The surface we are looking at belongs to an exonuclease domain-containing protein from Anopheles christyi. Our antibody Fv covers an acidic loop, a neighbouring patch with exposed arginines, and a hydrophobic area where strands meet a helix.

Here is the target, which may be one domain of the full protein: MSQMSVQNLVWIDLEMTGLDVDEDRILEMACIITDSQLNIIAKGPNIIINEPDTVLDRMDSWCKDHHGKSGLIAAVKKSTYSLEQAEKDVLDFVKKYCPQRSCPMA

And here is the starting antibody: VH: EVQLVESGGGLVQPGGSLRLSCAASGFLLFLHAIHWVRQAPGKGLEWVASIALRSGRTSYADSVKGRFTISADTSKNTAYLQMNSLRAEDTAVYYCARVVKYPDDDTYGYDYWGQGTLVTVSS VL: DIQMTQSPSSLSASVGDRVTITCRASQSISNRLAWYQQKPGKAPKLLIYSASSLQSGVPSRFSGSRSGTDFTLTISSLQPEDFATYYCQQMYRSYSPSTFGQGTKVEIK

A model of the two together, with the target as the first chain:
Amino acid sequence: MSQMSVQNLVWIDLEMTGLDVDEDRILEMACIITDSQLNIIAKGPNIIINEPDTVLDRMDSWCKDHHGKSGLIAAVKKSTYSLEQAEKDVLDFVKKYCPQRSCPMA
Amino acid sequence: EVQLVESGGGLVQPGGSLRLSCAASGFLLFLHAIHWVRQAPGKGLEWVASIALRSGRTSYADSVKGRFTISADTSKNTAYLQMNSLRAEDTAVYYCARVVKYPDDDTYGYDYWGQGTLVTVSS
Amino acid sequence: DIQMTQSPSSLSASVGDRVTITCRASQSISNRLAWYQQKPGKAPKLLIYSASSLQSGVPSRFSGSRSGTDFTLTISSLQPEDFATYYCQQMYRSYSPSTFGQGTKVEIK
């Protein structure tokens, strides 16, 4: 497995239905791997996650406007990915570059 | 498949310490909340501690506050319960459970549980 | 603190009986109540969430209802595999304290 190291860093970026990091739902998940010097070693999946209209409609107006303008809401509605499938894909990607005792996450 | 496996239980003397592990597979632990729930022999279920892993926010039952610490190592996809100053009344099977949030009405439950690990506190 | 008072503590019933278990919250919890089944030596299993919604894979003979702070689990026609202890549980947020009822042991005659 190329470039596997315990010194690698896993970076996961989330777009969410709001600003409550614990309670808001995940709409998009992206993953990259860097070395300890922050050089990008690999770019992993960028996954848009389906959520029902009941979730999307409860976002505040600022979130609806920003995610609507970016096209994220339309992409979420079209997506066939669940959060569970996205987690599996990200796990599979991370295992390629990180030993079991493994890389810190940011 | 989603799985939680507890380990680290055993026999310990009062005042002793144990660390329980909850190894998660099939999902990214840091996106979720994990609770520890215990059950004394012949008794009901008792919530012990919670961690919401994205923020690191934690909560503890009054009976364990100051003695137990919930934590996680997201790089190992594992949650922990550090139990210090153990007492006889801490004797129980300890379960870890994953919290699910139901989006239609913002309600919660435990959708996956581990098999449990037995902690016995006895002289 | 929110207390969940569950009754009865135990009951015996025959196969085919309608069984009702109740749980009362000490204050309003809206519909933030779940029901669990636990068989001896096993971890609990989620049956009902949101007071009345059936978890995937759970037989339709199980149902839940709410009236104010009173919650009911009903087994419409008791089966031999329903011998277990049942718990109600409330939880407000993913990180918040969780409270269980004391449990109801259902024994098959």

Every structure and binding effect that follows is computed, and nothing has been measured. Antibody residues carry HC or LC, for heavy or light chain, and are numbered sequentially along each chain; residues without a prefix are the target's. Each variant is made from, and compared with, the best design so far, which we call the template.

At the outset, CDR-H1 lies over the hydrophobic area and E87. CDR-H2 and CDR-L3 meet the acidic loop around D22 and E23, while CDR-H3 reaches from there to R25 and R58.

## Variant 1: HC 54

We begin in CDR-H2 with R to Y at HC position 54, and predicted affinity decreases. The arginine lies against V21 and I26 and hydrogen-bonds to the V21 backbone. With tyrosine the model finds no reliable arrangement, so we have no new contacts to inspect.

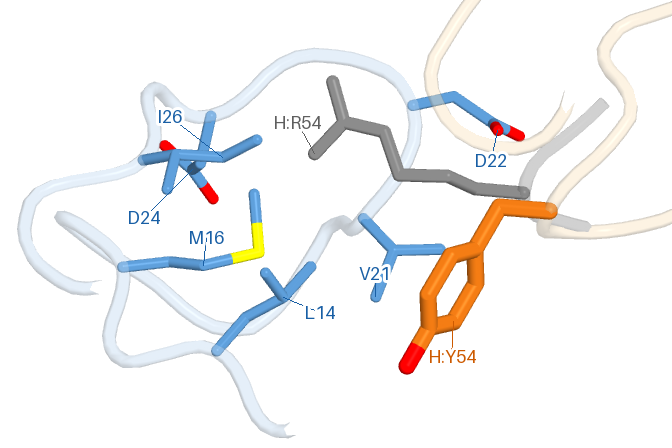
R to Y at HC position 54 near V21 and I26, with the old side chain gray, the new one orange and target residues blue. These views use one predicted model apiece and draw its polar contacts as dashes; the text counts only contacts that most of the models share.

## Variant 2: HC 54

R to F at HC position 54 is also predicted to be damaging. Phenylalanine's side chain cannot donate the hydrogen bond to V21, but the modelled complex is too uncertain to show whether that matters.

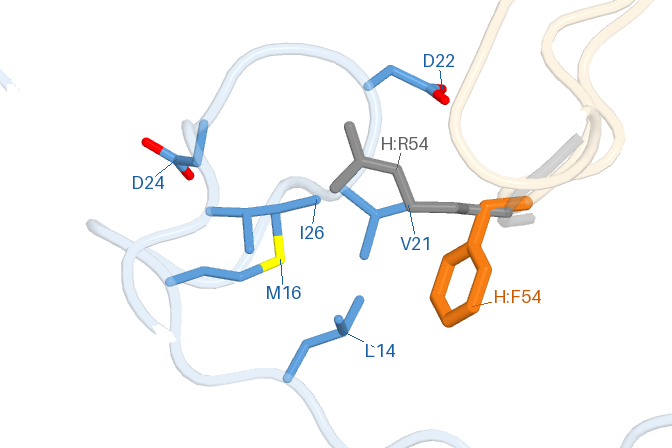
R to F at HC position 54, beside L14, V21 and I26.

## Variant 3: HC 32 and 101, LC 30 and 97

Now we combine H to Y at HC position 32, K to Y at HC position 101, S to G at LC position 30 and P to F at LC position 97. Computed binding goes down. In the template, HC H32 hydrogen-bonds to E87 and HC K101 to E23 and R25, while neither LC residue has a steady partner. No trustworthy structure emerges, and we cannot blame any single mutation.

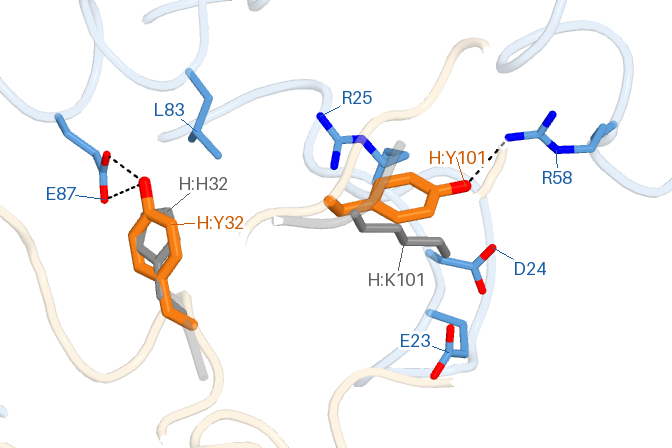
K to Y at HC position 101 and H to Y at HC position 32, with E23, R25 and E87.

## Variant 4: HC 54

R to S at HC position 54 is predicted to be tolerated, and the template stays. Serine still touches V21, but gives up the hydrogen bond and the I26 contact. So arginine's bond looks dispensable, and the aromatic rings probably suffer from their bulk or rigidity.

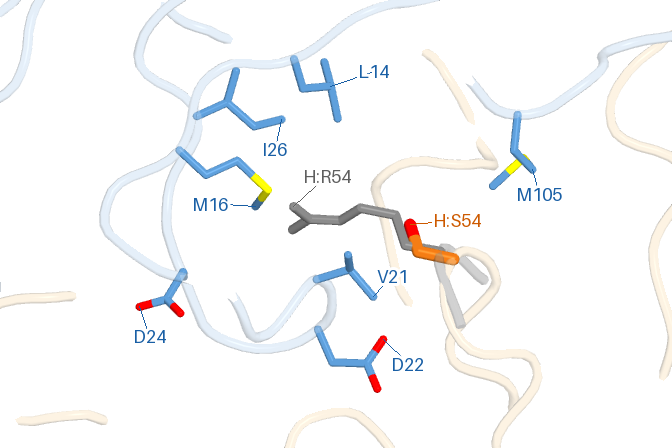
R to S at HC position 54, near V21, D22 and I26.

## Variant 5: HC 27, 28, 30 and 104

In the HC, we take F to G at position 27, L to F at position 28, F to Y at position 30 and D to Q at position 104. Computed binding hardly moves, and none is kept. HC F28 retains V90 and L91 and reaches I12 and M105, while HC Y30 lets go of I12. HC Q104 trades hydrogen bonds to T54 and R58 for contact with P52, and HC position 27 stays peripheral. Gains and losses may cancel.

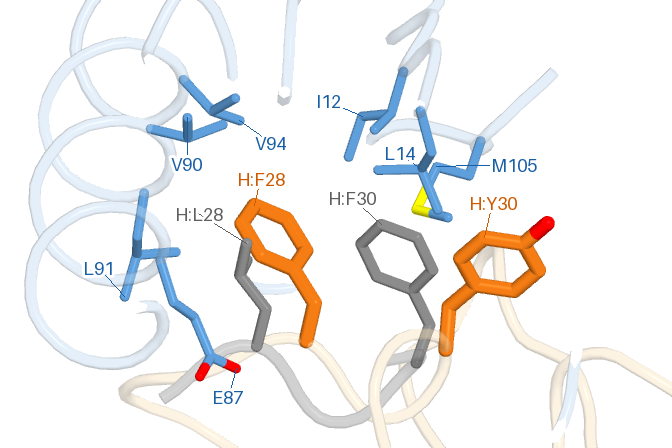
L to F at HC position 28 and F to Y at HC position 30, among I12, V90, L91 and M105.

## Variant 6: HC 28, 31 and 54, LC 93

Next come L to M at HC position 28, L to V at HC position 31, R to H at HC position 54 and R to Y at LC position 93. This variant is less likely to bind, by the model. The original leucines cover I26, M29, V90 and L91, and the arginines meet the acidic loop. With the new complex poorly defined, the cause stays open.

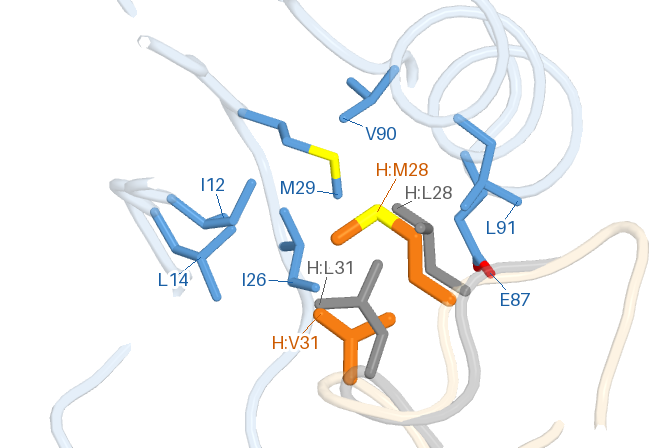
L to M at HC position 28 and L to V at HC position 31, facing I26, M29, V90 and L91.

## Variant 7: LC 95

With Y to I at LC position 95, in CDR-L3, predicted affinity increases, and we have a new template. Tyrosine rests against D22 and E23, whereas isoleucine only grazes E23. Meanwhile LC R93 gains a salt bridge to E23 and HC S75 reaches P104, although HC F30 loses I12 and M105. Perhaps the smaller residue lets the antibody settle differently; its own contacts do not explain the gain.

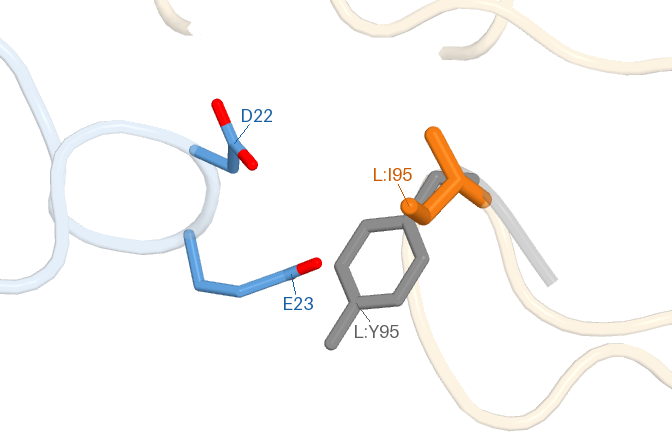
Y to I at LC position 95, beside D22 and E23.

## Variant 8: HC 102 and 105

In CDR-H3, Y to W at HC position 102 and D to Y at HC position 105 leave predicted affinity about level, so we keep the template. Before and after, the first position only brushes R25 and the second has no steady partner, which fits the lack of effect.

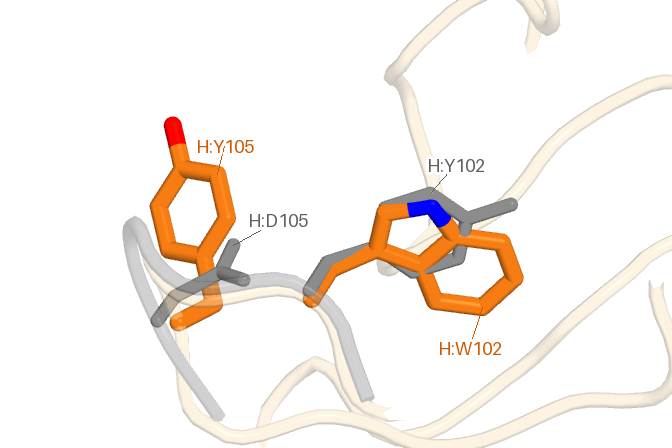
Y to W at HC position 102 and D to Y at HC position 105, with no target residue close enough to draw.

## Variant 9: HC 54

We repeat R to Y at HC position 54 on the current template, and computed binding goes down. This time we can see the ring, lying against L14 and V21. Arginine's hydrogen bonds to the V21 and D24 backbones vanish, as do the HC S55 backbone bond to D22 and the HC K101 salt bridge to E23. Since serine is tolerated earlier, the likelier problem is a bulky ring unsettling the fit along the acidic loop.

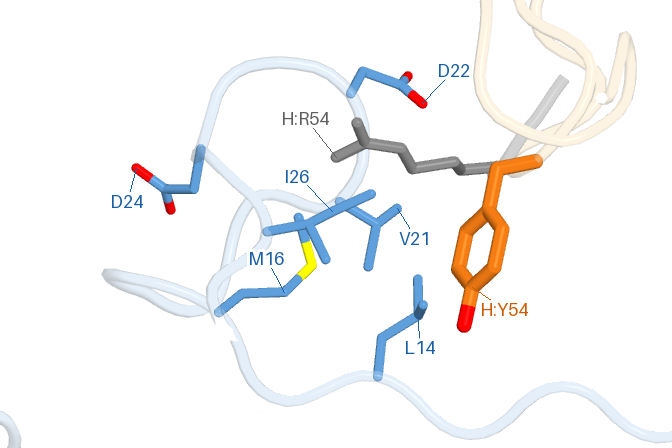
R to Y at HC position 54, with L14, V21, D22 and D24.

## Variant 10: LC 94

S to I at LC position 94 is predicted to be advantageous, and we carry it forward. Serine hydrogen-bonds to E23 through both side chain and backbone. Isoleucine keeps the backbone bond and lies against D22 and E23, and elsewhere HC F30 regains M105. Even acidic residues have nonpolar carbons, and covering them plausibly outweighs the lost hydroxyl.

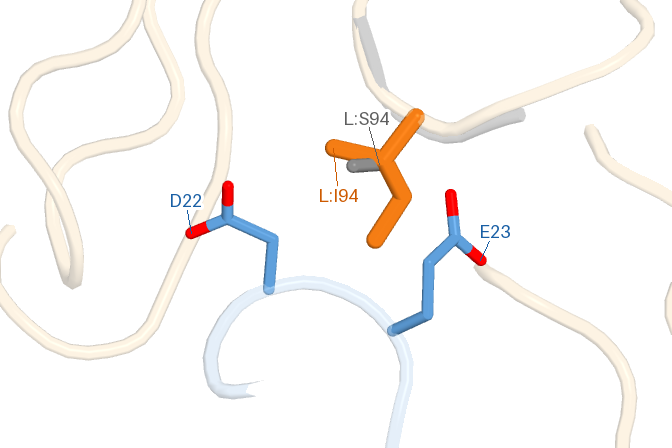
S to I at LC position 94, next to D22 and E23.

## Variant 11: HC 27 and 52, LC 93 and 94

Consider F to I at HC position 27, A to P at HC position 52, R to L at LC position 93 and I to P at LC position 94. By the model, this variant is far less likely to bind, and it has no dependable placement. In the template, HC A52 touches D22 and the LC I94 backbone bonds to E23; the other two positions are marginal. Proline restricts the backbone and lacks an amide hydrogen, so both prolines are suspects, though neither is tested alone.

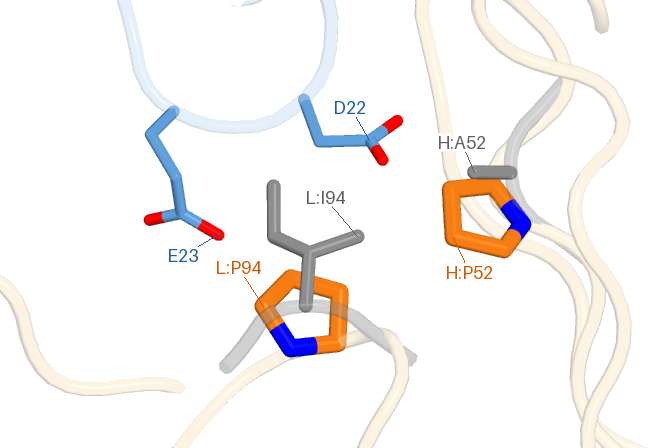
I to P at LC position 94 and A to P at HC position 52, around D22 and E23.

## Variant 12: HC 103

For P to K at HC position 103, predicted affinity decreases. Proline leans on R25, and its backbone hydrogen-bonds to R58. Lysine finds a salt bridge with E51, contact with P52 and a backbone bond to R25, but backbone bonds from HC K101 to R25 and HC D104 to R58 disappear. New charge pairs apparently do not make up for rearranging CDR-H3.

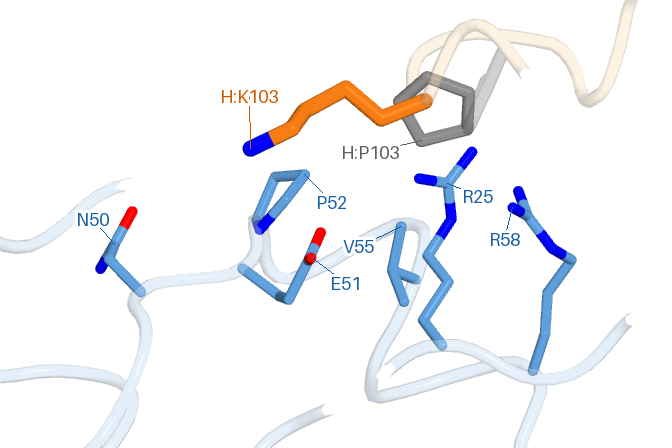
P to K at HC position 103, among R25, E51, P52 and R58.

## Variant 13: HC 31

In CDR-H1, L to A at HC position 31 is predicted to be damaging. Leucine nestles among L14, I26, M29 and E87, while alanine scarcely reaches I26 and E87. A methyl group seems too small to fill this largely hydrophobic spot.

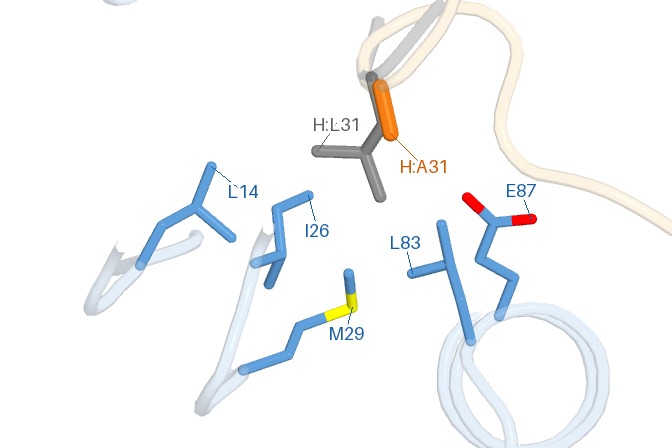
L to A at HC position 31, with L14, I26, M29 and E87.

## Variant 14: HC 104

D to N at HC position 104 leaves computed binding essentially unchanged, and the template stands. Asparagine preserves both the hydrogen bond to T54 and the backbone bond to R58, suggesting that this position needs no negative charge.

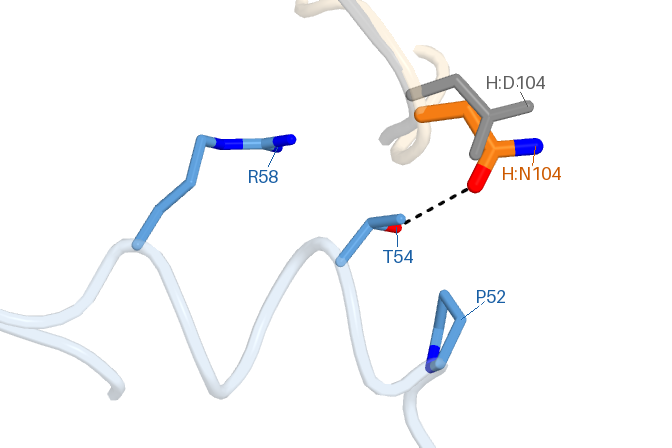
D to N at HC position 104, near P52, T54 and R58.

## Variant 15: HC 27 and 104, LC 32 and 93

Now D to N at HC position 104 joins F to M at HC position 27, R to Y at LC position 32 and R to K at LC position 93. Computed binding goes up, and all four enter the template. HC N104 keeps its backbone bond to R58 but not the bond to T54, and the others make little or no contact before or after. The contacts do not explain the gain. Since the asparagine alone is neutral, at least one companion presumably contributes.

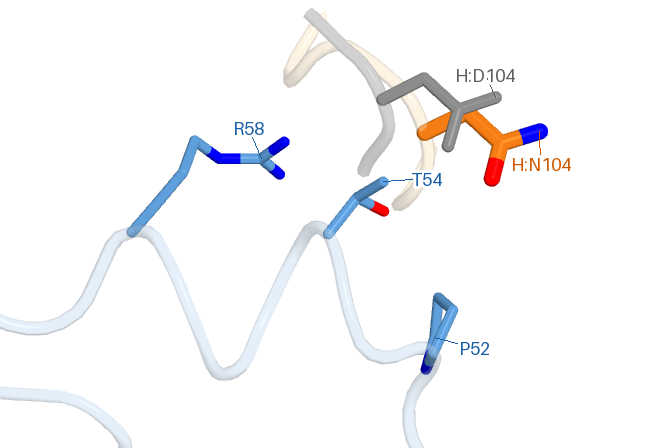
D to N at HC position 104, shown with P52, T54 and R58.

## Variant 16: HC 106

With D to W at HC position 106, predicted affinity decreases sharply. Aspartate forms a salt bridge with R58. Tryptophan lies against R25 and R58 but offers no countercharge, and the HC P103 backbone bond to R58 also goes. That charge pair probably anchors CDR-H3.

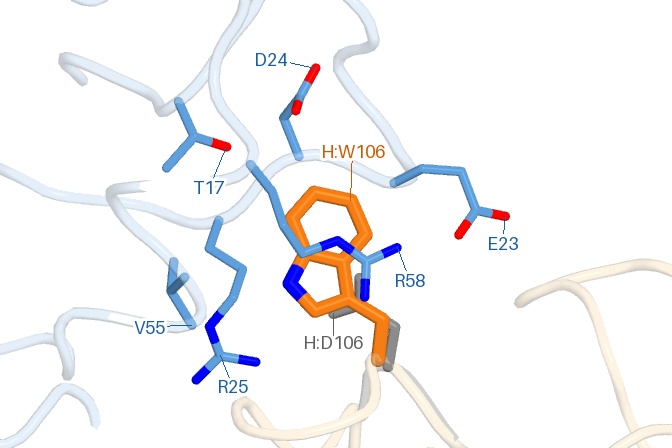
D to W at HC position 106, beside R25 and R58.

## Variant 17: HC 28

L to N at HC position 28 is predicted to be severely damaging. Leucine sits on the helix at E87, V90 and L91, with a backbone hydrogen bond to E87. Asparagine retains only L91. Though similar in size, a polar amide appears poorly matched to this nonpolar helix face.

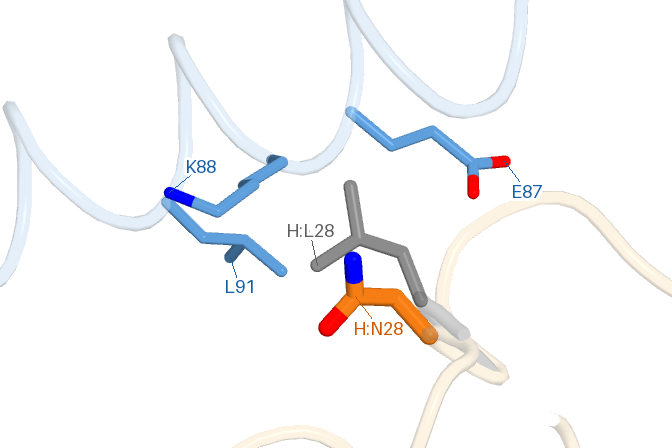
L to N at HC position 28 near E87, K88 and L91, with the old binder laid onto the new pose.

## Variant 18: HC 52 and 53

In CDR-H2, we pair A to G at HC position 52 with L to I at HC position 53. The model makes this variant more likely to bind, and both mutations are kept. Glycine has less contact with D22 than alanine, and HC position 53 has no steady partner either way. Around them, HC F30 regains I12 and M105, and HC R54 exchanges D24 and I26 for L14. The benefit may be indirect, through loop shape, and we cannot divide the credit.

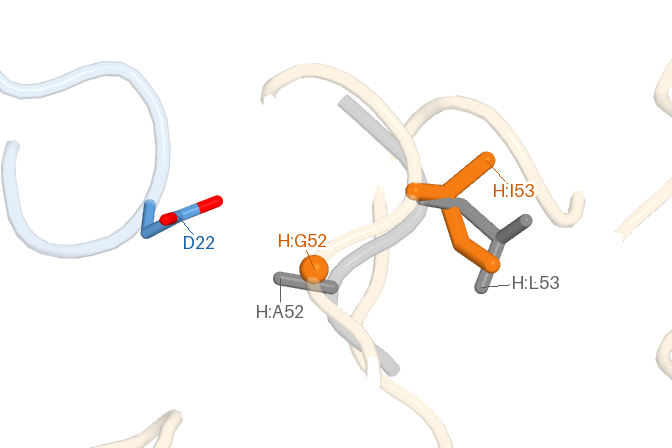
A to G at HC position 52 and L to I at HC position 53, with D22.

## What this target wants

That template is our best design overall: VH: EVQLVESGGGLVQPGGSLRLSCAASGMLLFLHAIHWVRQAPGKGLEWVASIGIRSGRTSYADSVKGRFTISADTSKNTAYLQMNSLRAEDTAVYYCARVVKYPNDDTYGYDYWGQGTLVTVSS VL: DIQMTQSPSSLSASVGDRVTITCRASQSISNYLAWYQQKPGKAPKLLIYSASSLQSGVPSRFSGSRSGTDFTLTISSLQPEDFATYYCQQMYKIISPSTFGQGTKVEIK

Its predicted binding is far better than at the start, and its modelled interface is confident. It carries HC M27, HC G52, HC I53 and HC N104, with LC Y32, LC K93, LC I94 and LC I95. Framework residues HC T74, HC S75 and HC N77 also meet the target's loop from R101 to M105.

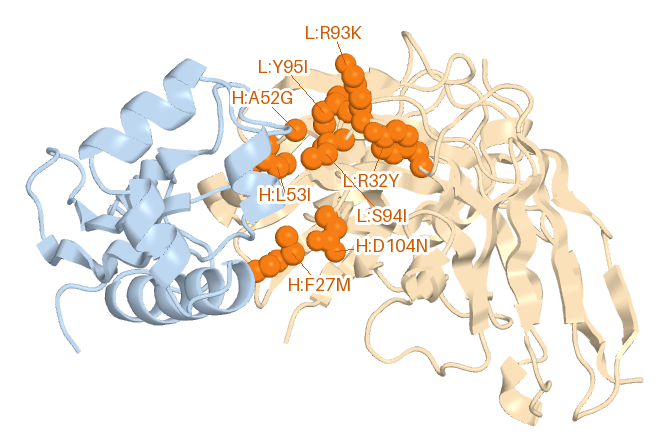
The whole final complex, with the target pale blue, the binder pale orange and side chains that differ from the start as orange spheres.

So what do the predictions favor? Over the hydrophobic area, they favor substantial nonpolar side chains at HC positions 28 and 31, alongside HC F30 and the hydrogen bond from HC H32 to E87. At the arginine patch, they favor aspartate at HC position 106 opposite R58 and proline at HC position 103, while HC position 104 can be neutral.

Along the acidic loop, the best model keeps HC R57 paired with D22 and HC K101 with E23, and the predictions prefer isoleucine at LC positions 94 and 95. HC position 54 accepts arginine or serine.

They argue against aromatic rings at HC positions 54 and 106, a polar residue at HC position 28, a tiny one at HC position 31 and, more tentatively, new prolines beside the acidic loop.